Design review: a minibinder for a Dna2/Cas4 domain protein

The target is a Dna2/Cas4 domain-containing protein from the Bacillus subtilis group, and the sequence used may be just one domain of it. The site combines an exposed strand with the faces of neighbouring helices, offering both backbone hydrogen bonds and nonpolar surface. All structures and outcomes here are model predictions, plausible but untested by experiment.

Target sequence: MYAYFFLWKGKLIYTDNHSAKTFVSKQFNLDGRPDYIYFKYGVQLIPWELKHKLFRGKKQNMGDIMQLAAYFLLIEETYKKRPRYGILEYKNKKLLVWNTKYLRRKLIRQIDEMVEYWERGRVRYRPTKRLCQKCGHKQICTNKKI

Starting binder, 68 residues: MSLREYAESLGAEDFRIRVEKVRDSDGRERFALLIRPTDPNGRVVVSFLFVFSDNSGIRVLYPEFRLR

Folding the sequences together gives this model.
């Protein structure tokens, strides 16, 4: 029973589809849409992110972890319940990410640093052909070099 | 000028931050935050994309214009 409980995903309560609501944090002026949220009695809400790539090596991808941390924050503010963990699902494995105080502080520090740059950073955009070729927003960017 | 000042010159009076997922040319998904300044009608006047590296750094790639 214990092992079955951890293998069971829980009840699906949210999917990011056309009509899905956007989660909002007024405290951090942040919004977003997780891929999925599952519910398990005794655990609460579990954000579950699908990554369409293989997990390589032994080092966790900090960007993937920070994304999930952002969803922990959004879910907690929306549902008034702190998620205990979330799942990153790669093509070849699933990783469990604990919603620790350290992770939350790290995310908040990153947001604060970005806001500091937004408020006081100079507009020093200097794209290169190489950088713009790798950007997923190049089709709509008016300042690209391609 | 600052990114905020630039957005204000376009009519922005507030902003929001969107959790975004981007895919680079290698197909690698990256976590991003999008600062979305808005005018008094709530319309986004410009967007700034901040892509996080594997080593947890903030990178400003470019200002971009998002209509929608």
């Amino acid at each position: 029973m214990y092992a079955y409980f951890f293998l069971w995903k829980g009840k699906l309560i949210y999917t990011d589809n056309h009509s899905a609501k956007t989660f909002v944090s007024k405290q951090f002026n942040l919004d977003g849409r997780p891929d999925y949220i599952y519910f398990k009695y005794g655990v609460q809400l579990i954000p579950w992110e699908l990554k369409h790539k293989l997990f390589r090596g032994k080092k966790q991808n900090m960007g993937d972890i920070m994304q999930l941390a952002a969803y922990f924050l959004l879910i907690e503010e929306t549902y008034k319940k702190r998620p205990r963990y979330g799942i990153l699902e790669y093509k070849n494995k699933k990783l469990l990410v604990w919603n620790t105080k350290y992770l939350r502080r790290k995310l908040i520090r990153q947001i604060d640093e970005m806001v500091e740059y937004w408020e006081r950073g100079r507009v020093r955009y200097r794209p290169t052909k190489r950088l713009c070729q790798k950007c997923g927003h190049k089709q709509i960017c008016t300042n690209k070099k391609i | 000028m600052s990114l905020r000042e630039y957005a204000e010159s376009l009519g922005a009076e507030d902003f929001r931050i969107r959790v975004e997922k981007v895919r680079d040319s290698d197909g690698r998904e990256r976590f991003a935050l999008l600062i979305r300044p808005t005018d008094p009608n709530g319309r986004v006047v410009v967007s700034f994309l901040f892509v996080f590296s594997d080593n947890s750094g903030i990178r400003v790639l470019y200002p971009e214009f998002r209509l929608r």

The binder has a helix followed by three strands. Its first strand pairs with the target's N29 and D31, its helix lies by the target's W118, and its other strands cover the target's M66, Q110, M114 and Y117. Every change is to the binder, and each round is compared with the reference, the best design up to that point.

Round 1. A7->I/F15->Q is expected to hurt badly. In the reference, A7 on the binder's helix and F15 on its first strand both rest against the target's W118, and F15 also makes a backbone hydrogen bond to the target's N29. The variant cannot be placed on the target with confidence, so there are no new contacts to read. Crowding the tryptophan with isoleucine or replacing an aromatic neighbour with a polar amide could each be responsible. The starting design remains the reference.

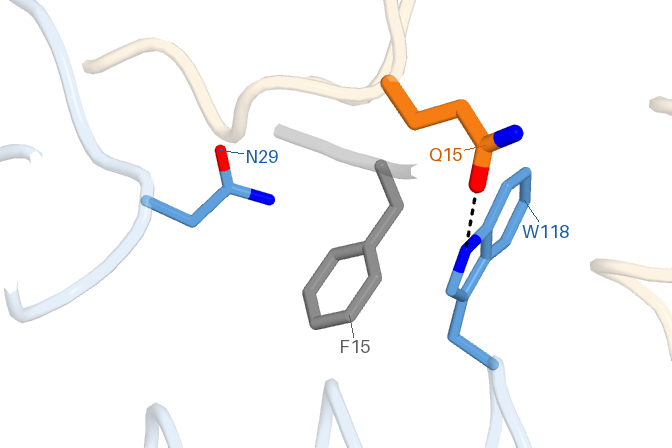
F15->Q near the target's N29 and W118, with the old side chain in gray, the new one in orange and target residues in blue. In every panel, a dashed line is a polar contact in that particular model; a bond that most other predictions lack is treated as absent in the text.

Round 2. S2->T/R59->L is expected to help. Just ahead of the binder's helix, threonine gives up serine's hydrogen bond to the backbone of the target's E119 and lies against E119 and R120. In the binder's closing loop, R59 has no consistent partner, whereas L59 contacts the target's Q110 and M114 and forms a backbone hydrogen bond to Q110. The binder's P63 also reaches the target's C135. Leucine beside methionine is a sensible nonpolar match, but the round cannot divide the credit. Both changes enter the reference.

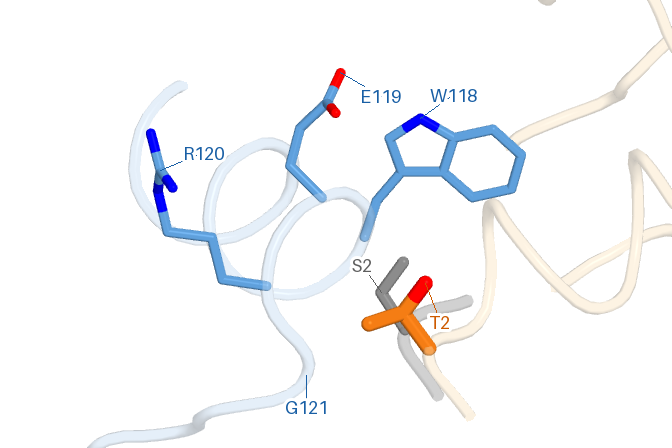
S2->T beside the target's W118, E119, R120 and G121, with the old binder overlaid on the new pose.

Round 3. N55->D is expected to make little difference. This loop residue only grazes the target's M62, and as aspartate it grazes the target's K59 too, without forming a salt bridge. The binder moves, gaining contact between its L49 and the target's H137 while its Y6 and P63 leave the target's I140 and C135. The position seems too peripheral for the added charge to matter, and the change is not kept.

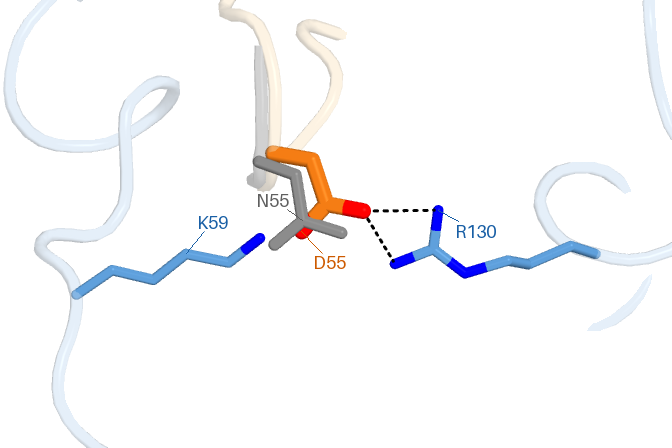
N55->D, shown with the target's K59 and R130.

Round 4. Shortening a side chain at the start of the binder's helix, L3->V, is expected to hurt. Valine retains leucine's contacts with the target's Y117 and W118, adds V123 and makes a backbone hydrogen bond with G121. However, the binder's T2 leaves the target's E119, its F48 leaves W118, and its L59 loses the hydrogen bond to Q110. The local gain appears to come at the cost of fit elsewhere, and L3 stays.

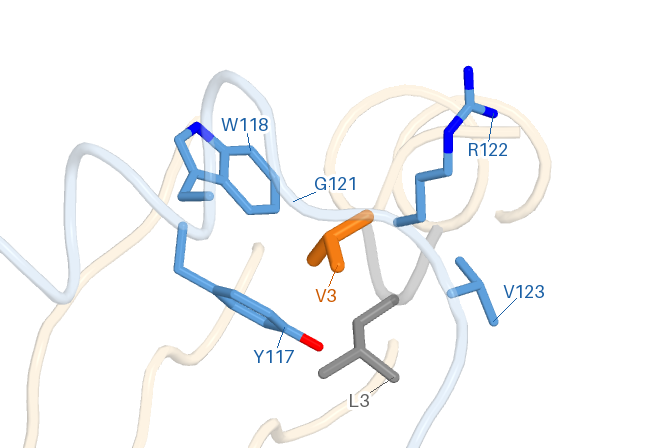
L3->V among the target's Y117, W118, G121, R122 and V123.

Round 5. A large setback is expected from L33->N/Y62->H. Position 33, on the binder's second strand, still touches the target's M114, but now with an amide that has no hydrogen-bond partner on the target. In the closing loop, H62 trades the target's L131 for C132 and C135. The salt bridge from the binder's E29 to the target's K51 disappears, as does the L59 hydrogen bond. Burying a polar group against methionine is a plausible cause, though the histidine may contribute. Neither change is kept.

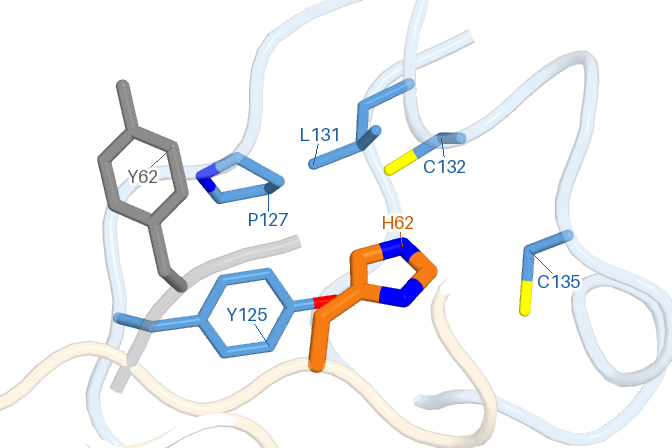
Y62->H near the target's Y125, P127, L131, C132 and C135, with the old binder overlaid on the new pose.

Round 6. F50->H is expected to hurt severely. From the binder's third strand, phenylalanine spans the target's M114 and Y117, while the smaller, more polar histidine reaches only M114. The binder's L59 loses its contact with M114 and its hydrogen bond, and the E29 salt bridge breaks. A new contact between the binder's V60 and the target's L131 does not compensate. This single change suggests that the patch needs a hydrophobic ring, so F50 stays.

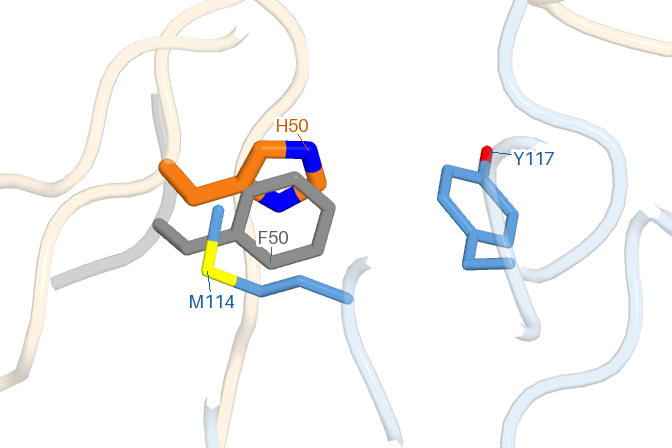
F50->H beside the target's M114 and Y117.

Round 7. Together, F31->H/F52->L are expected to hurt. F31, on the binder's second strand, lies against the target's G63, M66 and Q67; histidine instead hydrogen-bonds to the target's K51, D64 and Q67. On the third strand, L52 keeps the same target neighbours as phenylalanine: G63, M66 and Q110. The binder settles differently, its I17 leaving the target's M114 and its L59 hydrogen bond breaking. The new polar bonds may not repay the lost nonpolar cover, but neither change is isolated, and both are dropped.

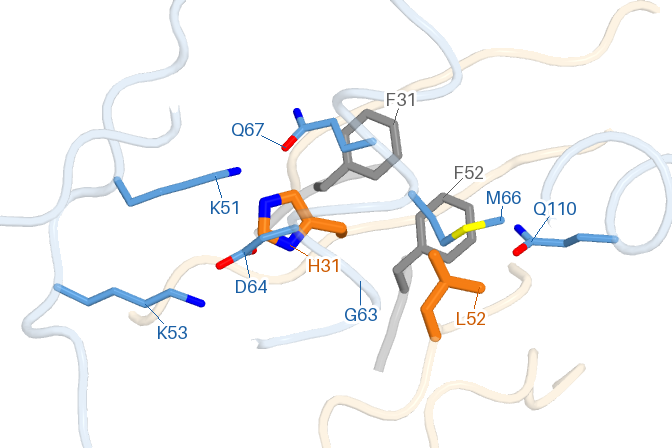
F31->H/F52->L among the target's K51, K53, G63, D64, M66, Q67 and Q110.

Round 8. L3->W is expected to hurt. Tryptophan keeps the target's Y117 and W118, extends to G121, V123 and Y125, and forms the backbone bond with G121 seen with valine. The binder is displaced, with its F52 coming off the target's M66 and its L59 losing both M114 and the hydrogen bond to Q110. Since a smaller and a larger residue both fall short, leucine's particular shape probably matters more than the area covered. The reference is unchanged.

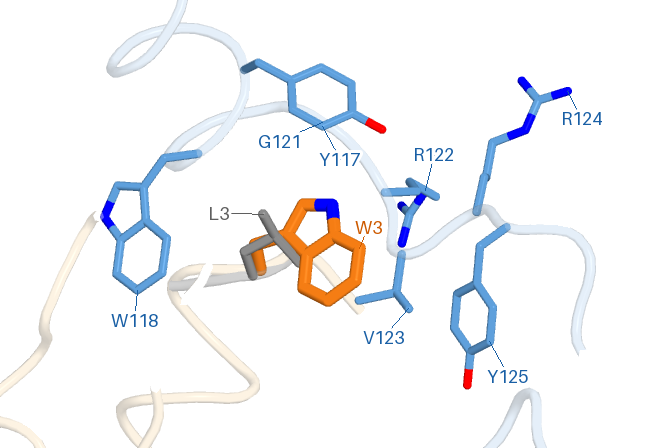
L3->W by the target's Y117, W118 and G121 through Y125, with the old binder overlaid on the new pose.

Round 9. The pair K21->R/F48->T is expected to hurt. On the binder's first strand, arginine keeps lysine's salt bridge to the target's D35 and adds one to E49. On the third strand, threonine gives up phenylalanine's contacts with the target's W118 and H137 and touches Y117. The binder's L59 again loses M114 and its hydrogen bond. Removing a ring beside W118 looks the likelier cost, although arginine is not tested alone. Both changes are discarded.

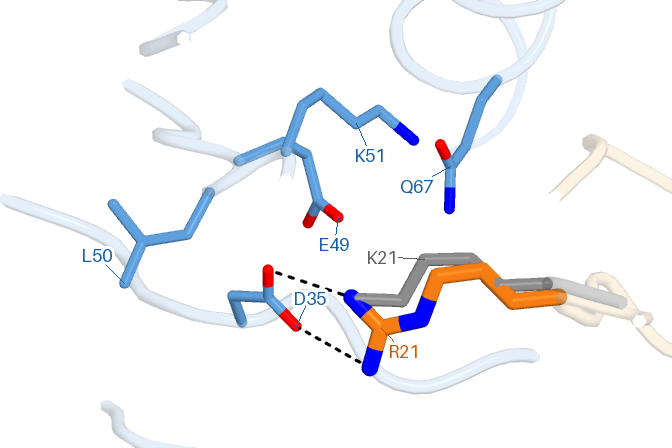
K21->R near the target's D35, E49, L50, K51 and Q67.

Round 10. With M1->L/L3->Y, the design is expected to suffer. The binder's first residue, previously just brushing the target's I140 and T142, now makes a backbone hydrogen bond with V123. Y3 keeps the target's W118, loses Y117 and reaches G121, R122 and V123, with a backbone bond to G121. The binder repositions, its Y6 leaves the target's I140, and L59 suffers the same losses as in round 9. The second change blurs the attribution, but every replacement of L3 so far gains this target loop while loosening the L59 attachment. Neither change is retained.

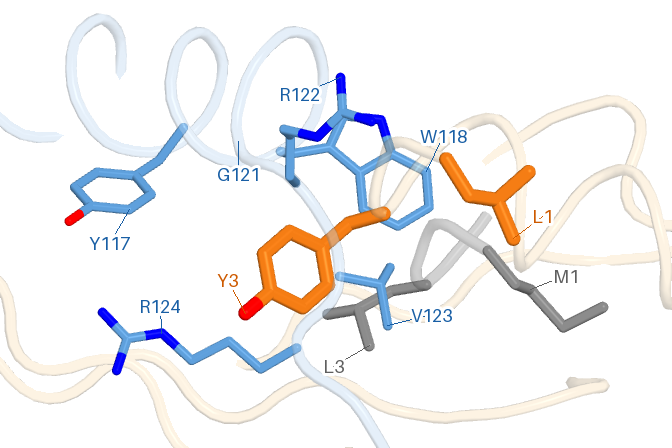
M1->L/L3->Y by the target's Y117, W118, G121, R122, V123 and R124.

Round 11. A7->R is expected to hurt greatly. Like alanine, arginine touches the target's W118, and it adds hydrogen bonds to the backbone of W118 and E119. Yet the binder's R4 loses its own backbone bond with W118, and its T2 comes away from the target's E119 and R120. The longer side chain probably keeps the binder's helix from sitting close, so A7 stays.

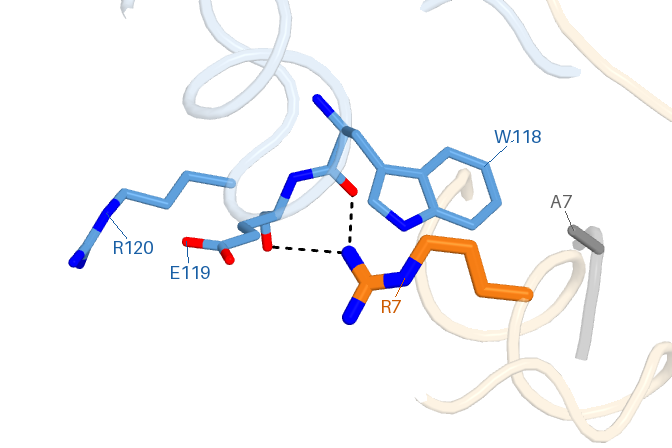
A7->R beside the target's W118, E119 and R120.

Round 12. Y6->M, in the binder's helix, is expected to hurt. Tyrosine rests against the target's I140, whereas methionine only skims V123, and the binder's M1 gains a backbone hydrogen bond with V123. A flexible chain may fill this edge less well than a ring. The lost I140 contact is an incomplete explanation, because round 3 loses it with no evident penalty. Y6 is retained.

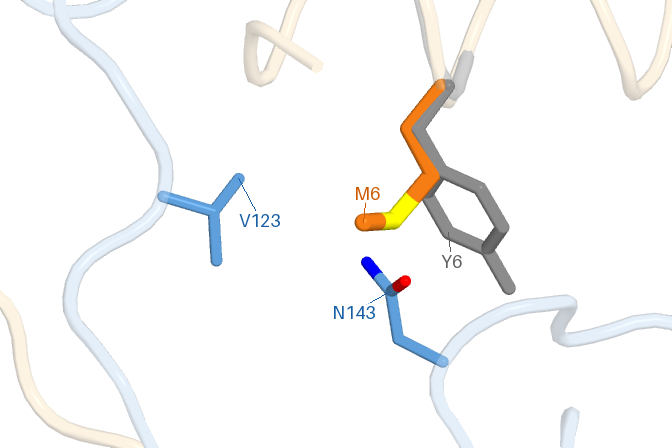
Y6->M near the target's V123 and N143, with the old binder overlaid on the new pose.

Round 13. On its own, A7->I is expected to hurt badly. Isoleucine still touches the target's W118, but the binder's L3 no longer does, and its T2 leaves the target's E119 and R120. As with arginine, the binder's F15 picks up the target's V115, to no net benefit. Charged and nonpolar replacements both fare poorly, which points to size as the problem. This change could account for round 1, leaving the effect of F15->Q unknown. The reference keeps alanine.

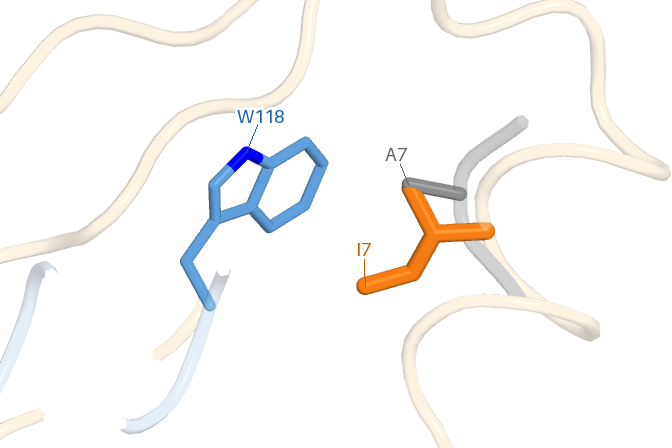
A7->I against the target's W118.

Round 14. V19->A is expected to help. This first-strand residue loses its side-chain contacts with the target's L30, A70 and Y71 but keeps its backbone hydrogen bond with D31. The binder reseats, bringing its F31 onto the target's A70 and its Y62 onto C135 and H137, while its Y6 leaves I140. Trimming valine seems to make room for the neighbouring phenylalanine to settle against the target's helix. The change joins the reference.

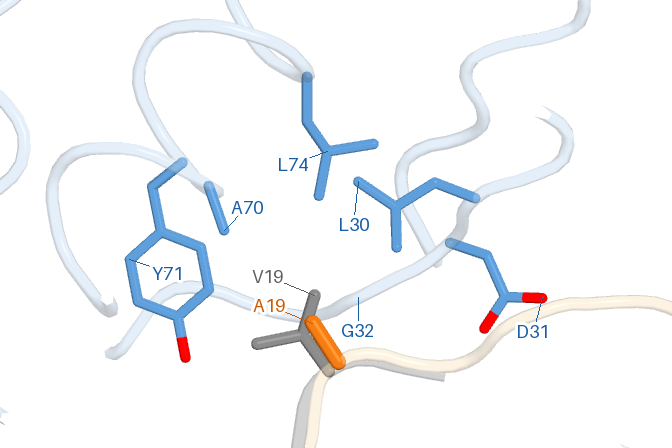
V19->A among the target's L30, D31, G32, A70, Y71 and L74.

Round 15. No appreciable change is expected from R4->K/I35->L. In the binder's helix, lysine preserves arginine's backbone bond with the target's W118 and its contacts with W118 and E119. On the second strand, leucine meets the target's M114 and W118 just as isoleucine does. These conservative swaps appear to be tolerated as a pair, but the reference stands.

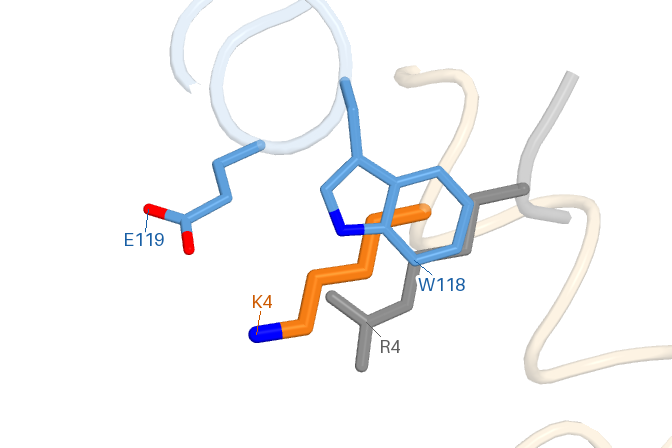
R4->K beside the target's W118 and E119.

Round 16. R16->Q/F31->Y is expected to hurt substantially. Position 16, on the binder's first strand, is marginal either way, brushing the target's N29 and, as glutamine, also D31. Y31 keeps the target's M66 and Q67 but trades A70 and Y71 for G63. The binder's D54 loses the target's N61 and its backbone bond with M62, and its S56 loses a backbone bond to the target's K106. The added hydroxyl may not fit where phenylalanine sits, though the pairing leaves this unproven. Neither change is carried forward.

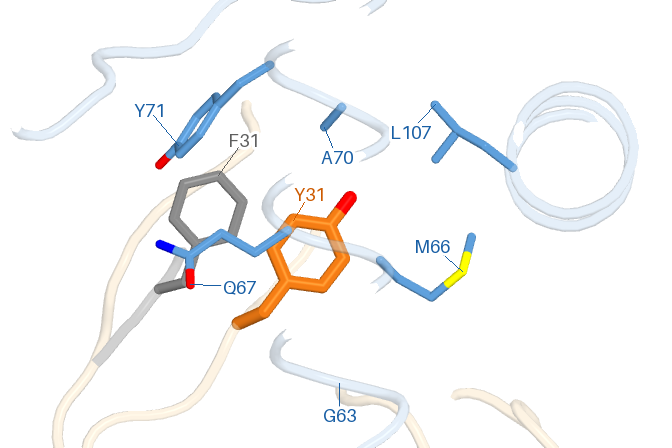
F31->Y among the target's G63, M66, Q67, A70, Y71 and L107.

The best design overall comes from round 14 and carries S2->T/V19->A/R59->L. It is predicted to be far better than the start, and its interface is modelled with confidence.

Final binder: MTLREYAESLGAEDFRIRAEKVRDSDGRERFALLIRPTDPNGRVVVSFLFVFSDNSGILVLYPEFRLR

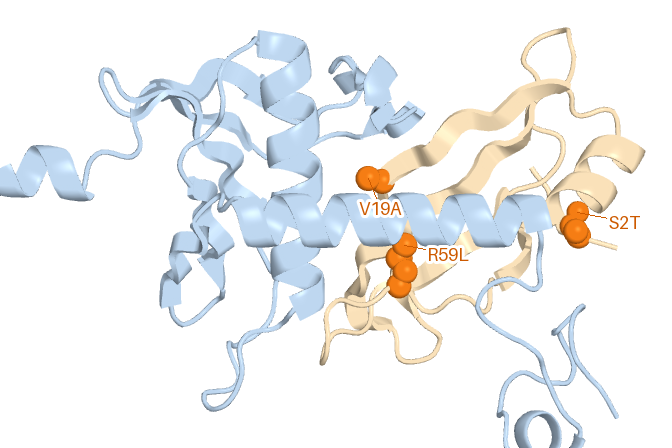
The final complex, with the target in pale blue, the binder in pale orange and the side chains that differ from the start as orange spheres.

The predictions favor a binder that pairs a strand with the target's N29 and D31 and covers M114, Y117 and W118 with well-fitted nonpolar side chains. On the binder, single changes support alanine at 7, leucine at 3, phenylalanine at 50, tyrosine at 6 and alanine at 19. The last appears to let F31 lie against the target's M66, Q67, A70 and Y71. Paired changes give weaker support to threonine at 2, leucine at 33 and 59, and phenylalanine at 31, 48 and 52. The binder's R18, K21 and E29 supply complementary charges for the target's D31, D35 and K51, while positions 4, 35 and 55 seem to accept similar residues.

The predictions argue against bulk at binder position 7, against polar groups at 50 and probably at 31 and 33, and against reaching for the target's G121 and V123 at the expense of the rest of the site. Loss of the hydrogen bond between the binder's L59 and the target's Q110 is a recurring warning sign. What they favor is a binder seated closely across the whole site, even when that takes a smaller side chain with fewer contacts of its own.